# Shaping a minibinder for a RelE/ParE family toxin

A phenylalanine on a strand stands out at this site, in a hydrophobic patch bordered by lysines and arginines. The target is a type II toxin-antitoxin system RelE/ParE family toxin from the PVC group, possibly one domain of it.

Target: MKRKITFYETAEGASPVEKFLRKQTVQVRKAVAAGFMHIQNDTNPEHLFRKMTATDGLWEIRIKQGGNIFRLLCFFHGSELIVVASGFQKKTQKTPRQEIKTAEARKKDYFRRQAQ

Starting binder, 67 residues: SKIIEKIIKIIKKFMSARNTKEVKKILRENKDEIDKFVKDPDSDPDFYQLLQQLMLIIMILLKPDDD

Predicted starting complex, target first:
């Protein structure tokens, strides 16, 4: 029932999501933390956390703060672990294809290194 | 339980912080209690979940001071 959240790390130990969040205000970081707690407790509204169609198992977390929308692409490792692969802020109606490709590549890298 | 209530209270303190300075102050004031939670974990399943939430919140809110 309850879930865990972690951030994807490159082979060198860098976390693109952590770097993205570090650029944001404390108000945005608090909004992200609140959204994560809702997802971990399985109390989130549907629009906050949804599975993306036509992708390789990606989910999107949408955080609204100060009139802006922040998006985090993630995937499941098993049934209870959510791995956050990327974060970005864009005002487009659809998630850009390049962001999807980046997150899918990071998912592949993640599972390849877990098998080692 | 009393341990669960303590963790929830600390989480609420972090979520009410208005800037990085307040986040650092809250961490400093509660460091010994947080360290105790890590070193002496409760068997209650809710304890583990809340402790993981607390640690994730700290990581998100407390950025390295590069200034």
């Amino acid at each position: 029932m309850k879930r865990k959240i972690t951030f994807y790390e490159t082979a060198e130990g860098a976390s693109p999501v952590e770097k993205f969040l570090r650029k944001q205000t404390v108000q945005v970081r608090k909004a992200v933390a609140a959204g994560f707690m809702h997802i971990q407790n399985d109390t989130n509204p549907e629009h906050l956390f949804r599975k993306m169609t036509a992708t390789d198992g990606l989910w999107e977390i949408r955080i609204k703060q100060g009139g802006n929308i922040f998006r985090l692409l993630c995937f499941f490792h098993g049934s209870e672990l959510i791995v956050v692969a990327s974060g970005f802020q864009k005002k487009t109606q659809k998630t850009p294809r390049q962001e999807i490709k980046t997150a899918e590549a990071r998912k592949k890298d993640y599972f390849r290194r877990q098998a080692q | 339980s009393k341990i669960i209530e303590k963790i929830i209270k600390i989480i609420k303190k972090f979520m009410s912080a208005r800037n990085t300075k307040e986040v650092k102050k809250i961490l400093r004031e509660n460091k010994d209690e947080i360290d105790k939670f890590v070193k002496d974990p409760d068997s209650d399943p809710d304890f583990y979940q809340l402790l993981q939430q607390l640690m994730l919140i700290i990581m998100i809110l407390l950025k390295p001071d590069d200034d």

All structures and outcomes here are computer predictions of binding, with nothing measured. Each candidate is compared with the parent, the best design so far.

## S16T+Y48R+Q52D+Q53V

Problem: The binder's Ser16 (first helix) grazes target Lys30. On its third helix, Tyr48 brushes target Lys4, Gln52 rests against that lysine, and Gln53 hydrogen-bonds to target Asn41. What follows from replacing all four?

Solution: Predicted affinity falls, and the parent stays. Val53 meets target Met37, but the Asn41 bond disappears and binder Met15 leaves Met37. These losses may contribute, though no mutation is isolated.

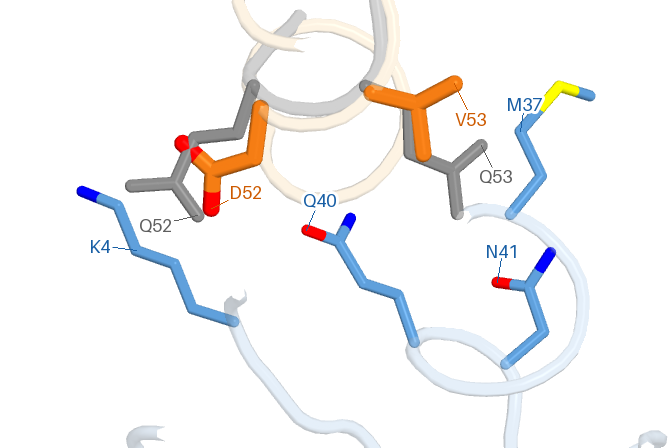
Q53V and Q52D near target Lys4, Met37 and Asn41, with old side chains gray, new ones orange and target residues blue. Each close-up shows one of several predicted models, with close polar atoms joined by dashes; the text goes by what most predictions agree on, which may be fewer bonds.

## R18L+Q49H+Q53A+M59S

Problem: Binder Arg18, in the first loop, skims target Val26 and Gln27. On the third helix, Gln49 skims target Arg3, Gln40 and Asn41, Gln53 bonds to Asn41, and Met59 covers target Phe7. How does this set fare?

Solution: The modelled interaction gets much weaker. Leu18 gains a backbone hydrogen bond to target Gln27, but His49 and Ser59 make no lasting contact and Ala53 only grazes target Gln40. Shortening positions 53 and 59 probably removes useful contact.

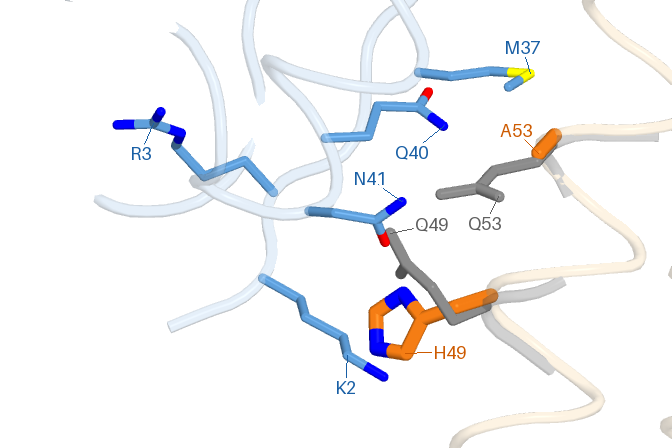
Q49H and Q53A near target Arg3, Gln40 and Asn41.

## I11L+Q52R+L56K+K63E

Problem: Binder Leu56 lies against target Ile5, Phe7 and Phe36, and Gln52 against target Lys4. Ile11 (first helix) grazes target Met37, and Lys63 (tail) grazes target Arg22 and Arg29. What do the new charges bring?

Solution: The calculation strongly disfavors them and finds no reliable binding arrangement. Lys56 is a plausible cause, since burying a charge among hydrophobic groups is costly.

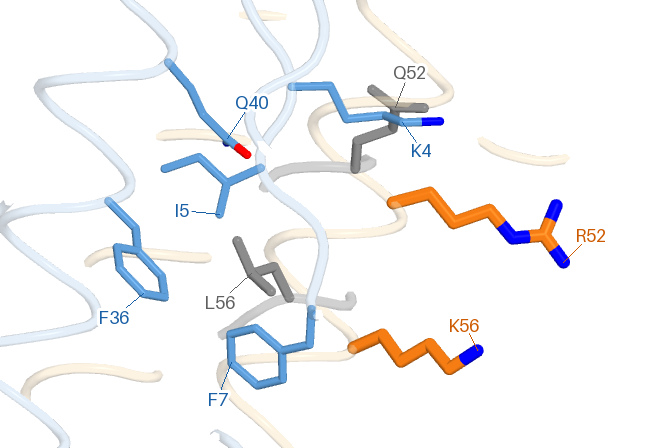
L56K and Q52R beside target Lys4, Ile5, Phe7 and Phe36.

## Q49H

Problem: Binder Gln49 only skims target Arg3, Gln40 and Asn41. What does histidine alone do here?

Solution: Predicted affinity rises sharply, and this candidate becomes the parent. His49 nestles against target Lys2 and Gln40 and hydrogen-bonds to Asn41. Binder Gln53 also engages target Gln40, and Ile11 settles on target Met37. A compact ring that both packs and hydrogen-bonds seems to suit this polar edge, although it did not rescue the earlier combination containing it.

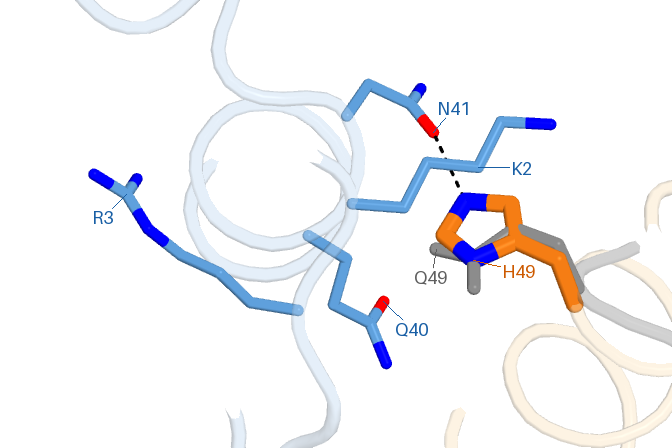
Q49H among target Lys2, Arg3, Gln40 and Asn41.

## N19S+F47Y+Q52D+Q53V

Problem: Binder Asn19 (first loop) brushes target Val26, while Phe47 (third helix) has no regular partner. Gln52 leans on target Lys4, and Gln53 bonds to target Gln40 and Asn41. What happens when these change?

Solution: The set is predicted to weaken binding greatly. Asp52 forms a salt bridge with target Lys4 and Val53 meets target Met37, but both hydrogen bonds go, and binder Ile60 leaves target Phe7 and Leu21. The bridge apparently cannot offset those losses.

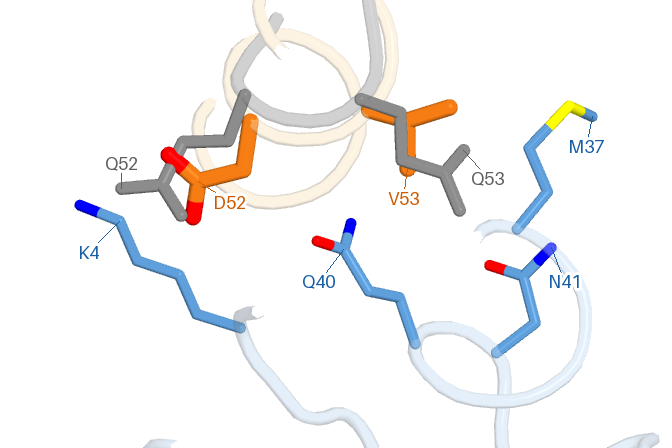
Q53V and Q52D near target Lys4, Met37, Gln40 and Asn41.

## S16A+I57D+I60L+D66G

Problem: On the binder's third helix, Ile57 touches target Met37, and Ile60 contacts target Phe7, Leu21, Arg29, Ala33 and Phe36. Ser16 grazes target Lys30, and the tail's Asp66 is free. What is the effect?

Solution: Predicted affinity drops steeply, leaving no trustworthy model of the complex. Asp57 would bring charge to a hydrophobic surface and Leu60 would reshape a central contact, so either could be responsible.

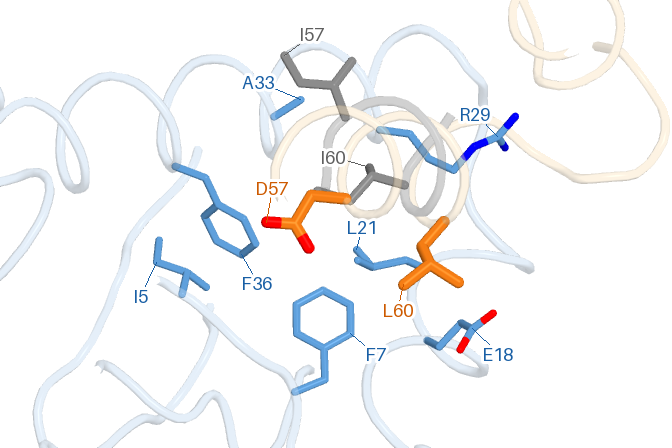
I60L and I57D, overlaid on the parent's pose, near target Phe7, Leu21, Arg29, Ala33 and Phe36.

## I11L+A17I+Q53A+L61I

Problem: Binder Ile11 touches target Met37, and Ala17 (first loop) makes a backbone hydrogen bond to target Lys30. Gln53 bonds to target Gln40 and Asn41, while Leu61 (third helix) lies against target Arg29 and Lys30. How do these hydrophobic replacements fare?

Solution: They are heavily disfavored by the calculation, and the binder's placement becomes uncertain. Ala53 cannot make side-chain hydrogen bonds, and branching at 17 or 61 might crowd target Lys30.

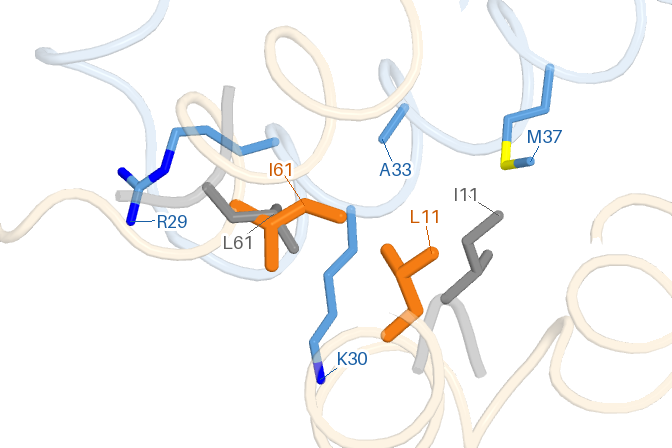
L61I and I11L near target Arg29, Lys30, Ala33 and Met37.

## N19L+H49W+L61W+K63Y

Problem: Binder His49 contacts target Lys2, Gln40 and Asn41, and Leu61 contacts target Arg29 and Lys30. Lys63 rests on target Arg22, and Asn19 brushes target Val26. What does added bulk do?

Solution: The modelled interaction becomes far weaker, with no dependable docking. The tryptophans may be too large, and the favorable histidine is gone, but the causes cannot be separated.

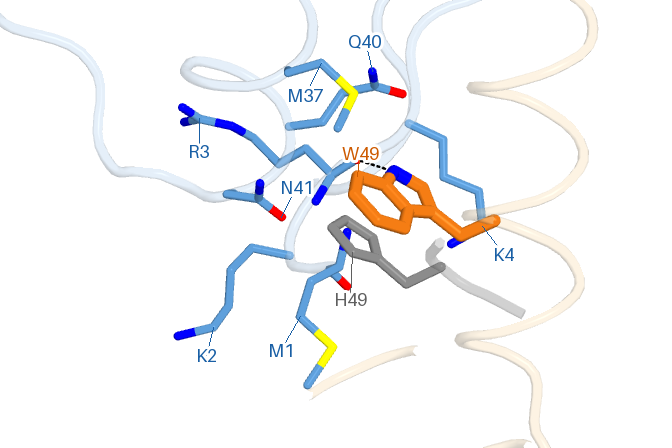
H49W beside target Lys2, Gln40 and Asn41.

## M15L+Q53V+I57V+K63L

Problem: Binder Met15 covers target Lys30, Ala33, Ala34 and Met37. Gln53 bonds to target Gln40 and Asn41, Ile57 touches Met37, and Lys63 rests on target Arg22. What do leucines and valines do here?

Solution: This set is predicted to strengthen binding and becomes the parent. Leu15 keeps target Ala33, Ala34 and Met37, Val53 meets Met37 and Gln40, and Val57 shifts to Ala33. Leu63 spreads over target Glu18, Leu21 and Arg22, and bonds to Arg29 through its backbone.

Further along the binder's tail, Asp65 forms a salt bridge with target Arg29 and Asp66 engages target Arg22. Removing a positive charge beside these arginines may help the tail settle, outweighing several lost hydrogen bonds. Credit belongs to the set, especially as Q53V also appeared in two disfavored candidates.

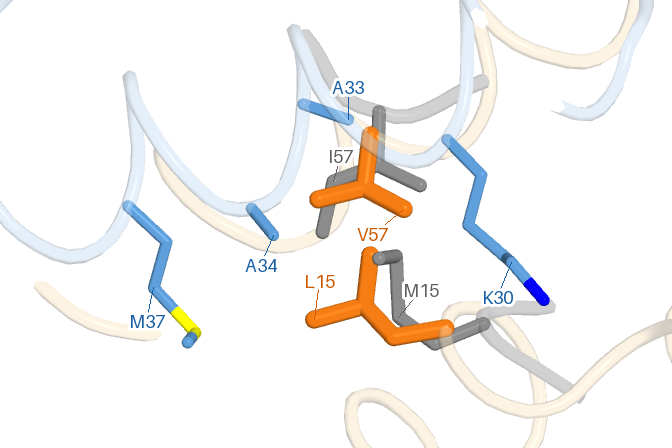
M15L and I57V near target Lys30, Ala33, Ala34 and Met37.

## Q52D

Problem: Binder Gln52 leans on target Lys4. What does a negative charge alone do?

Solution: Predicted affinity is essentially unchanged, so the parent stays. Asp52 merely brushes target Lys4 and Gln40, with no salt bridge this time. A nearby opposite charge does not guarantee a gain.

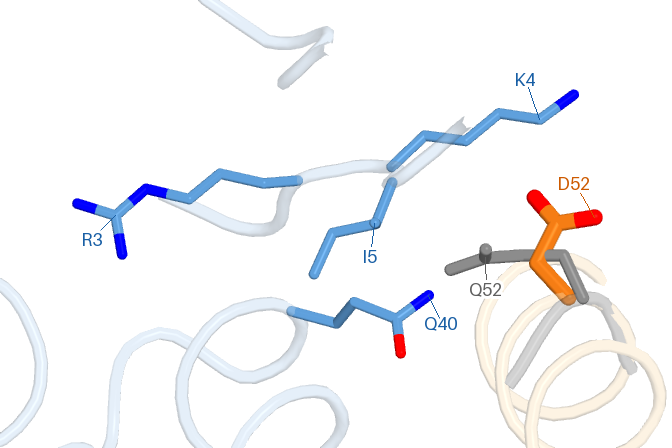
Q52D near target Lys4 and Gln40.

## Q52N

Problem: How does a shorter amide compare with binder Gln52 against target Lys4?

Solution: The calculation rates them about equally, and Gln52 is kept. Asn52 only grazes the lysine, suggesting that this contact contributes little.

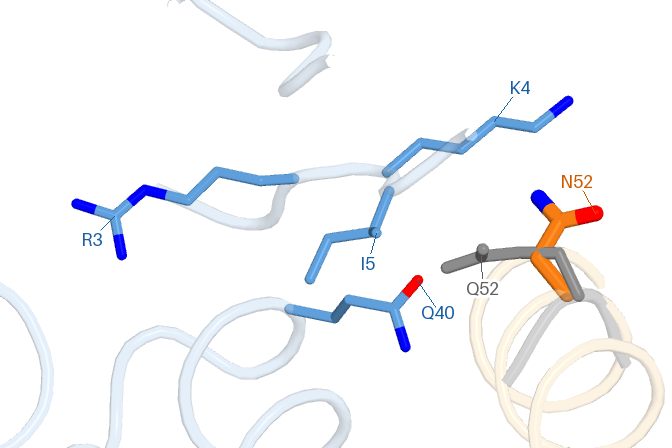
Q52N near target Arg3, Lys4 and Ile5.

## A17H+R18L+L63I+D65Q

Problem: Binder Ala17 and Arg18 make backbone hydrogen bonds to target Lys30 and Gln27, respectively. Leu63 covers target Glu18, Leu21 and Arg22, and Asp65 pairs with target Arg29. What comes of altering loop and tail together?

Solution: Predicted affinity falls a long way. Ile63 preserves its contacts, but Gln65 trades the salt bridge for a touch on target Gln24. His17 and Leu18 disengage, and binder Leu15 loses its packing, suggesting that the loop helps seat the first helix.

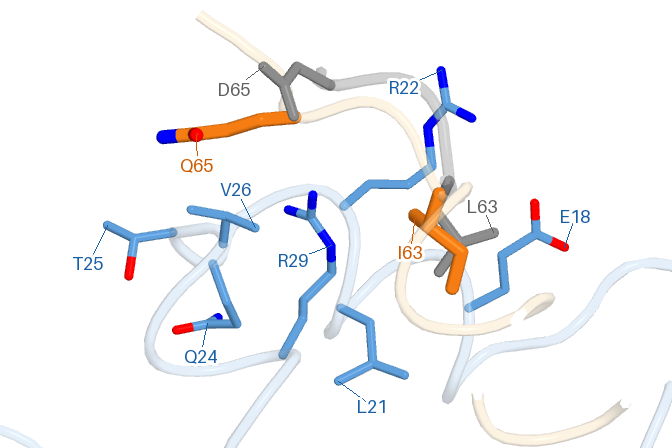
L63I and D65Q near target Glu18, Leu21, Arg22, Gln24 and Arg29.

## L15K+S16T+M59W+P64N

Problem: Binder Leu15 sits on target Ala33, Ala34 and Met37, and Met59 on target Phe7. Ser16 grazes target Lys30, and the tail's Pro64 grazes target Arg22 and Arg29. How does this combination compare?

Solution: It is predicted to weaken binding considerably, despite new backbone hydrogen bonds. Lys15 leaves both target alanines. Trp59 touches target Phe7 and Glu18, while binder Leu56 and Ile60 lose Phe7, so the large ring may displace its neighbors.

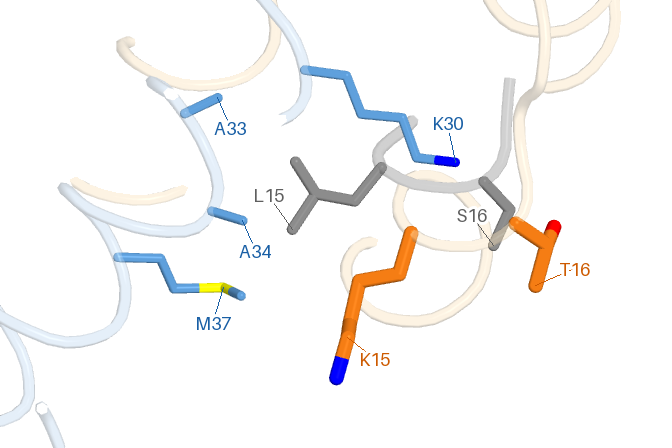
L15K and S16T near target Lys30, Ala33, Ala34 and Met37.

## A17P

Problem: The backbone of binder Ala17 hydrogen-bonds to target Lys30. What does proline do to this loop?

Solution: The modelled interaction weakens drastically, and no credible complex emerges. Proline restricts backbone angles and lacks an amide hydrogen, so it may distort the turn that meets Lys30.

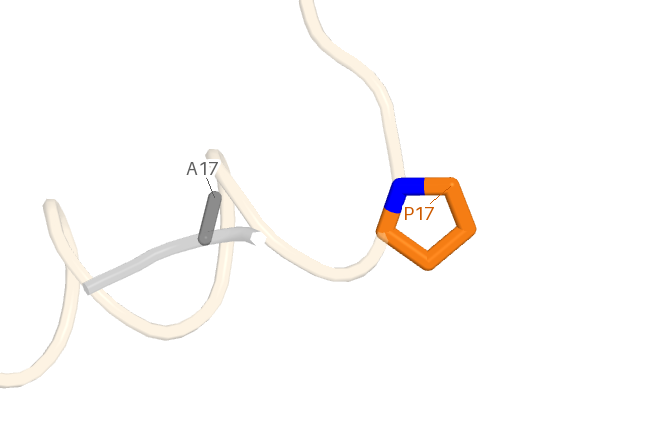
A17P overlaid on the parent's pose, with no target residue near enough to draw.

## L15F+N19S+Q52L+L56P

Problem: Binder Leu15 covers target Ala33, Ala34 and Met37, and Leu56 covers target Ile5, Phe7 and Phe36. Asn19 brushes target Val26, and Gln52 leans on target Lys4. What results from these swaps?

Solution: Predicted affinity plunges, and the binder's position is unresolved. Pro56 is the leading suspect, because it would disrupt the third helix and remove central packing.

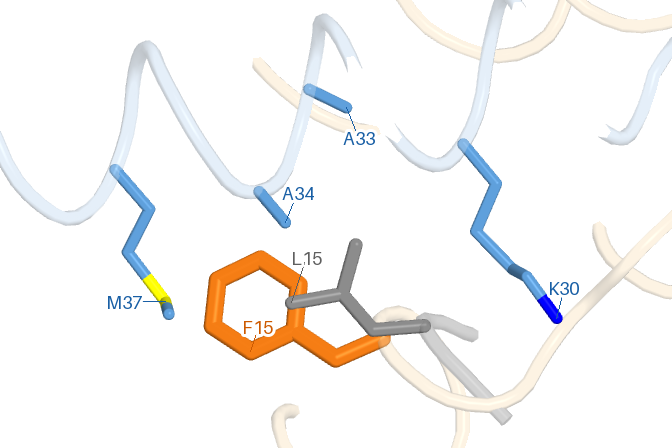
L15F, overlaid on the parent's pose, near target Ala33, Ala34 and Met37.

## L15Y

Problem: Binder Leu15 lies on target Ala33, Ala34 and Met37. How does tyrosine compare?

Solution: The calculation disfavors it. Tyr15 keeps all three partners and adds hydrogen bonds to target Lys30 and the backbones of both alanines. The contacts therefore do not explain the decline, though a rigid ring may fit less comfortably.

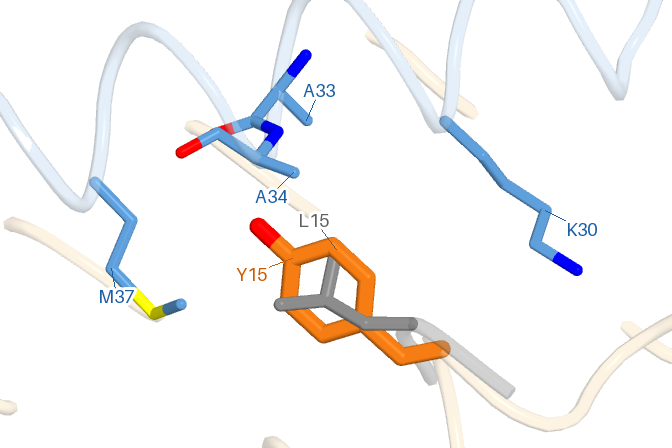
L15Y near target Lys30, Ala33, Ala34 and Met37.

## T20N+D46E+Q52D+L56P

Problem: Binder Thr20 (second helix) skims target Val26, and Asp46 (third helix) forms a salt bridge with target Lys2. Gln52 touches target Lys4, and Leu56 covers target Ile5, Phe7 and Phe36. What do these mutations yield?

Solution: The modelled interaction is much weaker, with no convincing bound arrangement. Since Q52D alone is neutral, suspicion again falls mainly on Pro56, although T20N and D46E are untested separately.

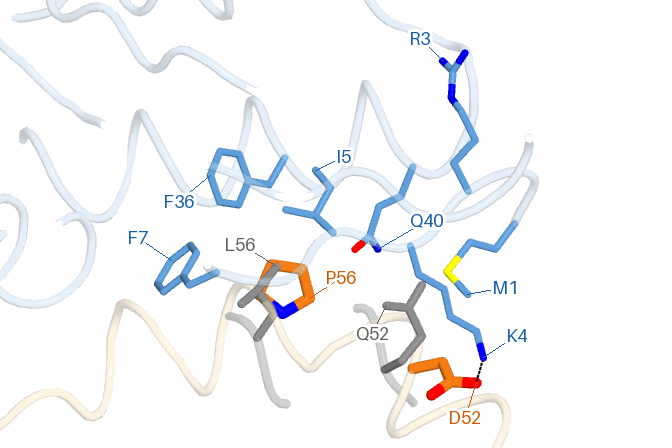
L56P and Q52D near target Lys4, Ile5, Phe7 and Phe36.

## K12Q

Problem: Binder Lys12, on the first helix, has no lasting target contact. Does its charge matter?

Solution: Predicted affinity holds about level, and the parent stays. Gln12 makes no regular contact either, which probably explains the indifference.

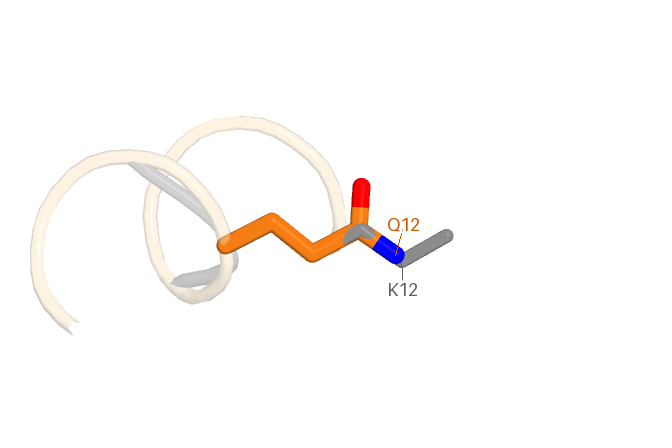
K12Q, with no target residue near enough to draw.

## What this target wants from a binder

The best design carries Q49H and M15L+Q53V+I57V+K63L. Its interface is modelled with confidence, and its predicted affinity is far above that of the start.

Best design: SKIIEKIIKIIKKFLSARNTKEVKKILRENKDEIDKFVKDPDSDPDFYHLLQVLMLVIMILLLPDDD

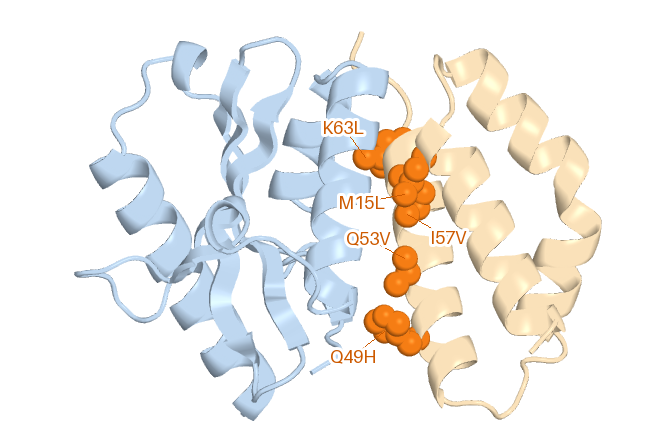
The whole complex, with the target pale blue, the binder pale orange and side chains that differ from the start as orange spheres.

The predictions favor a hydrophobic center on an unbroken third helix. Binder Leu56, Met59 and Ile60 gather around target Phe7, with Leu61 against target Arg29 and Lys30. Moderate aliphatic side chains, Leu15, Val53 and Val57, cover the target's Ala33 to Met37 stretch.

At one edge, they favor binder His49 against target Gln40 and Asn41, the only gain traced to a single mutation, with Asp46 pairing with target Lys2. At the other, the favored design places Leu63, Asp65 and Asp66 around target Arg22 and Arg29, while Ala17 and Arg18 offer backbone bonds to target Lys30 and Gln27. Binder positions 12 and 52 tolerate the polar replacements tried singly.

The calculation disfavors proline at binder position 17 and tyrosine at 15. Combined mutations also suggest avoiding proline at 56, charge at 15, 56 or 57, and tryptophan at 49, 59 or 61.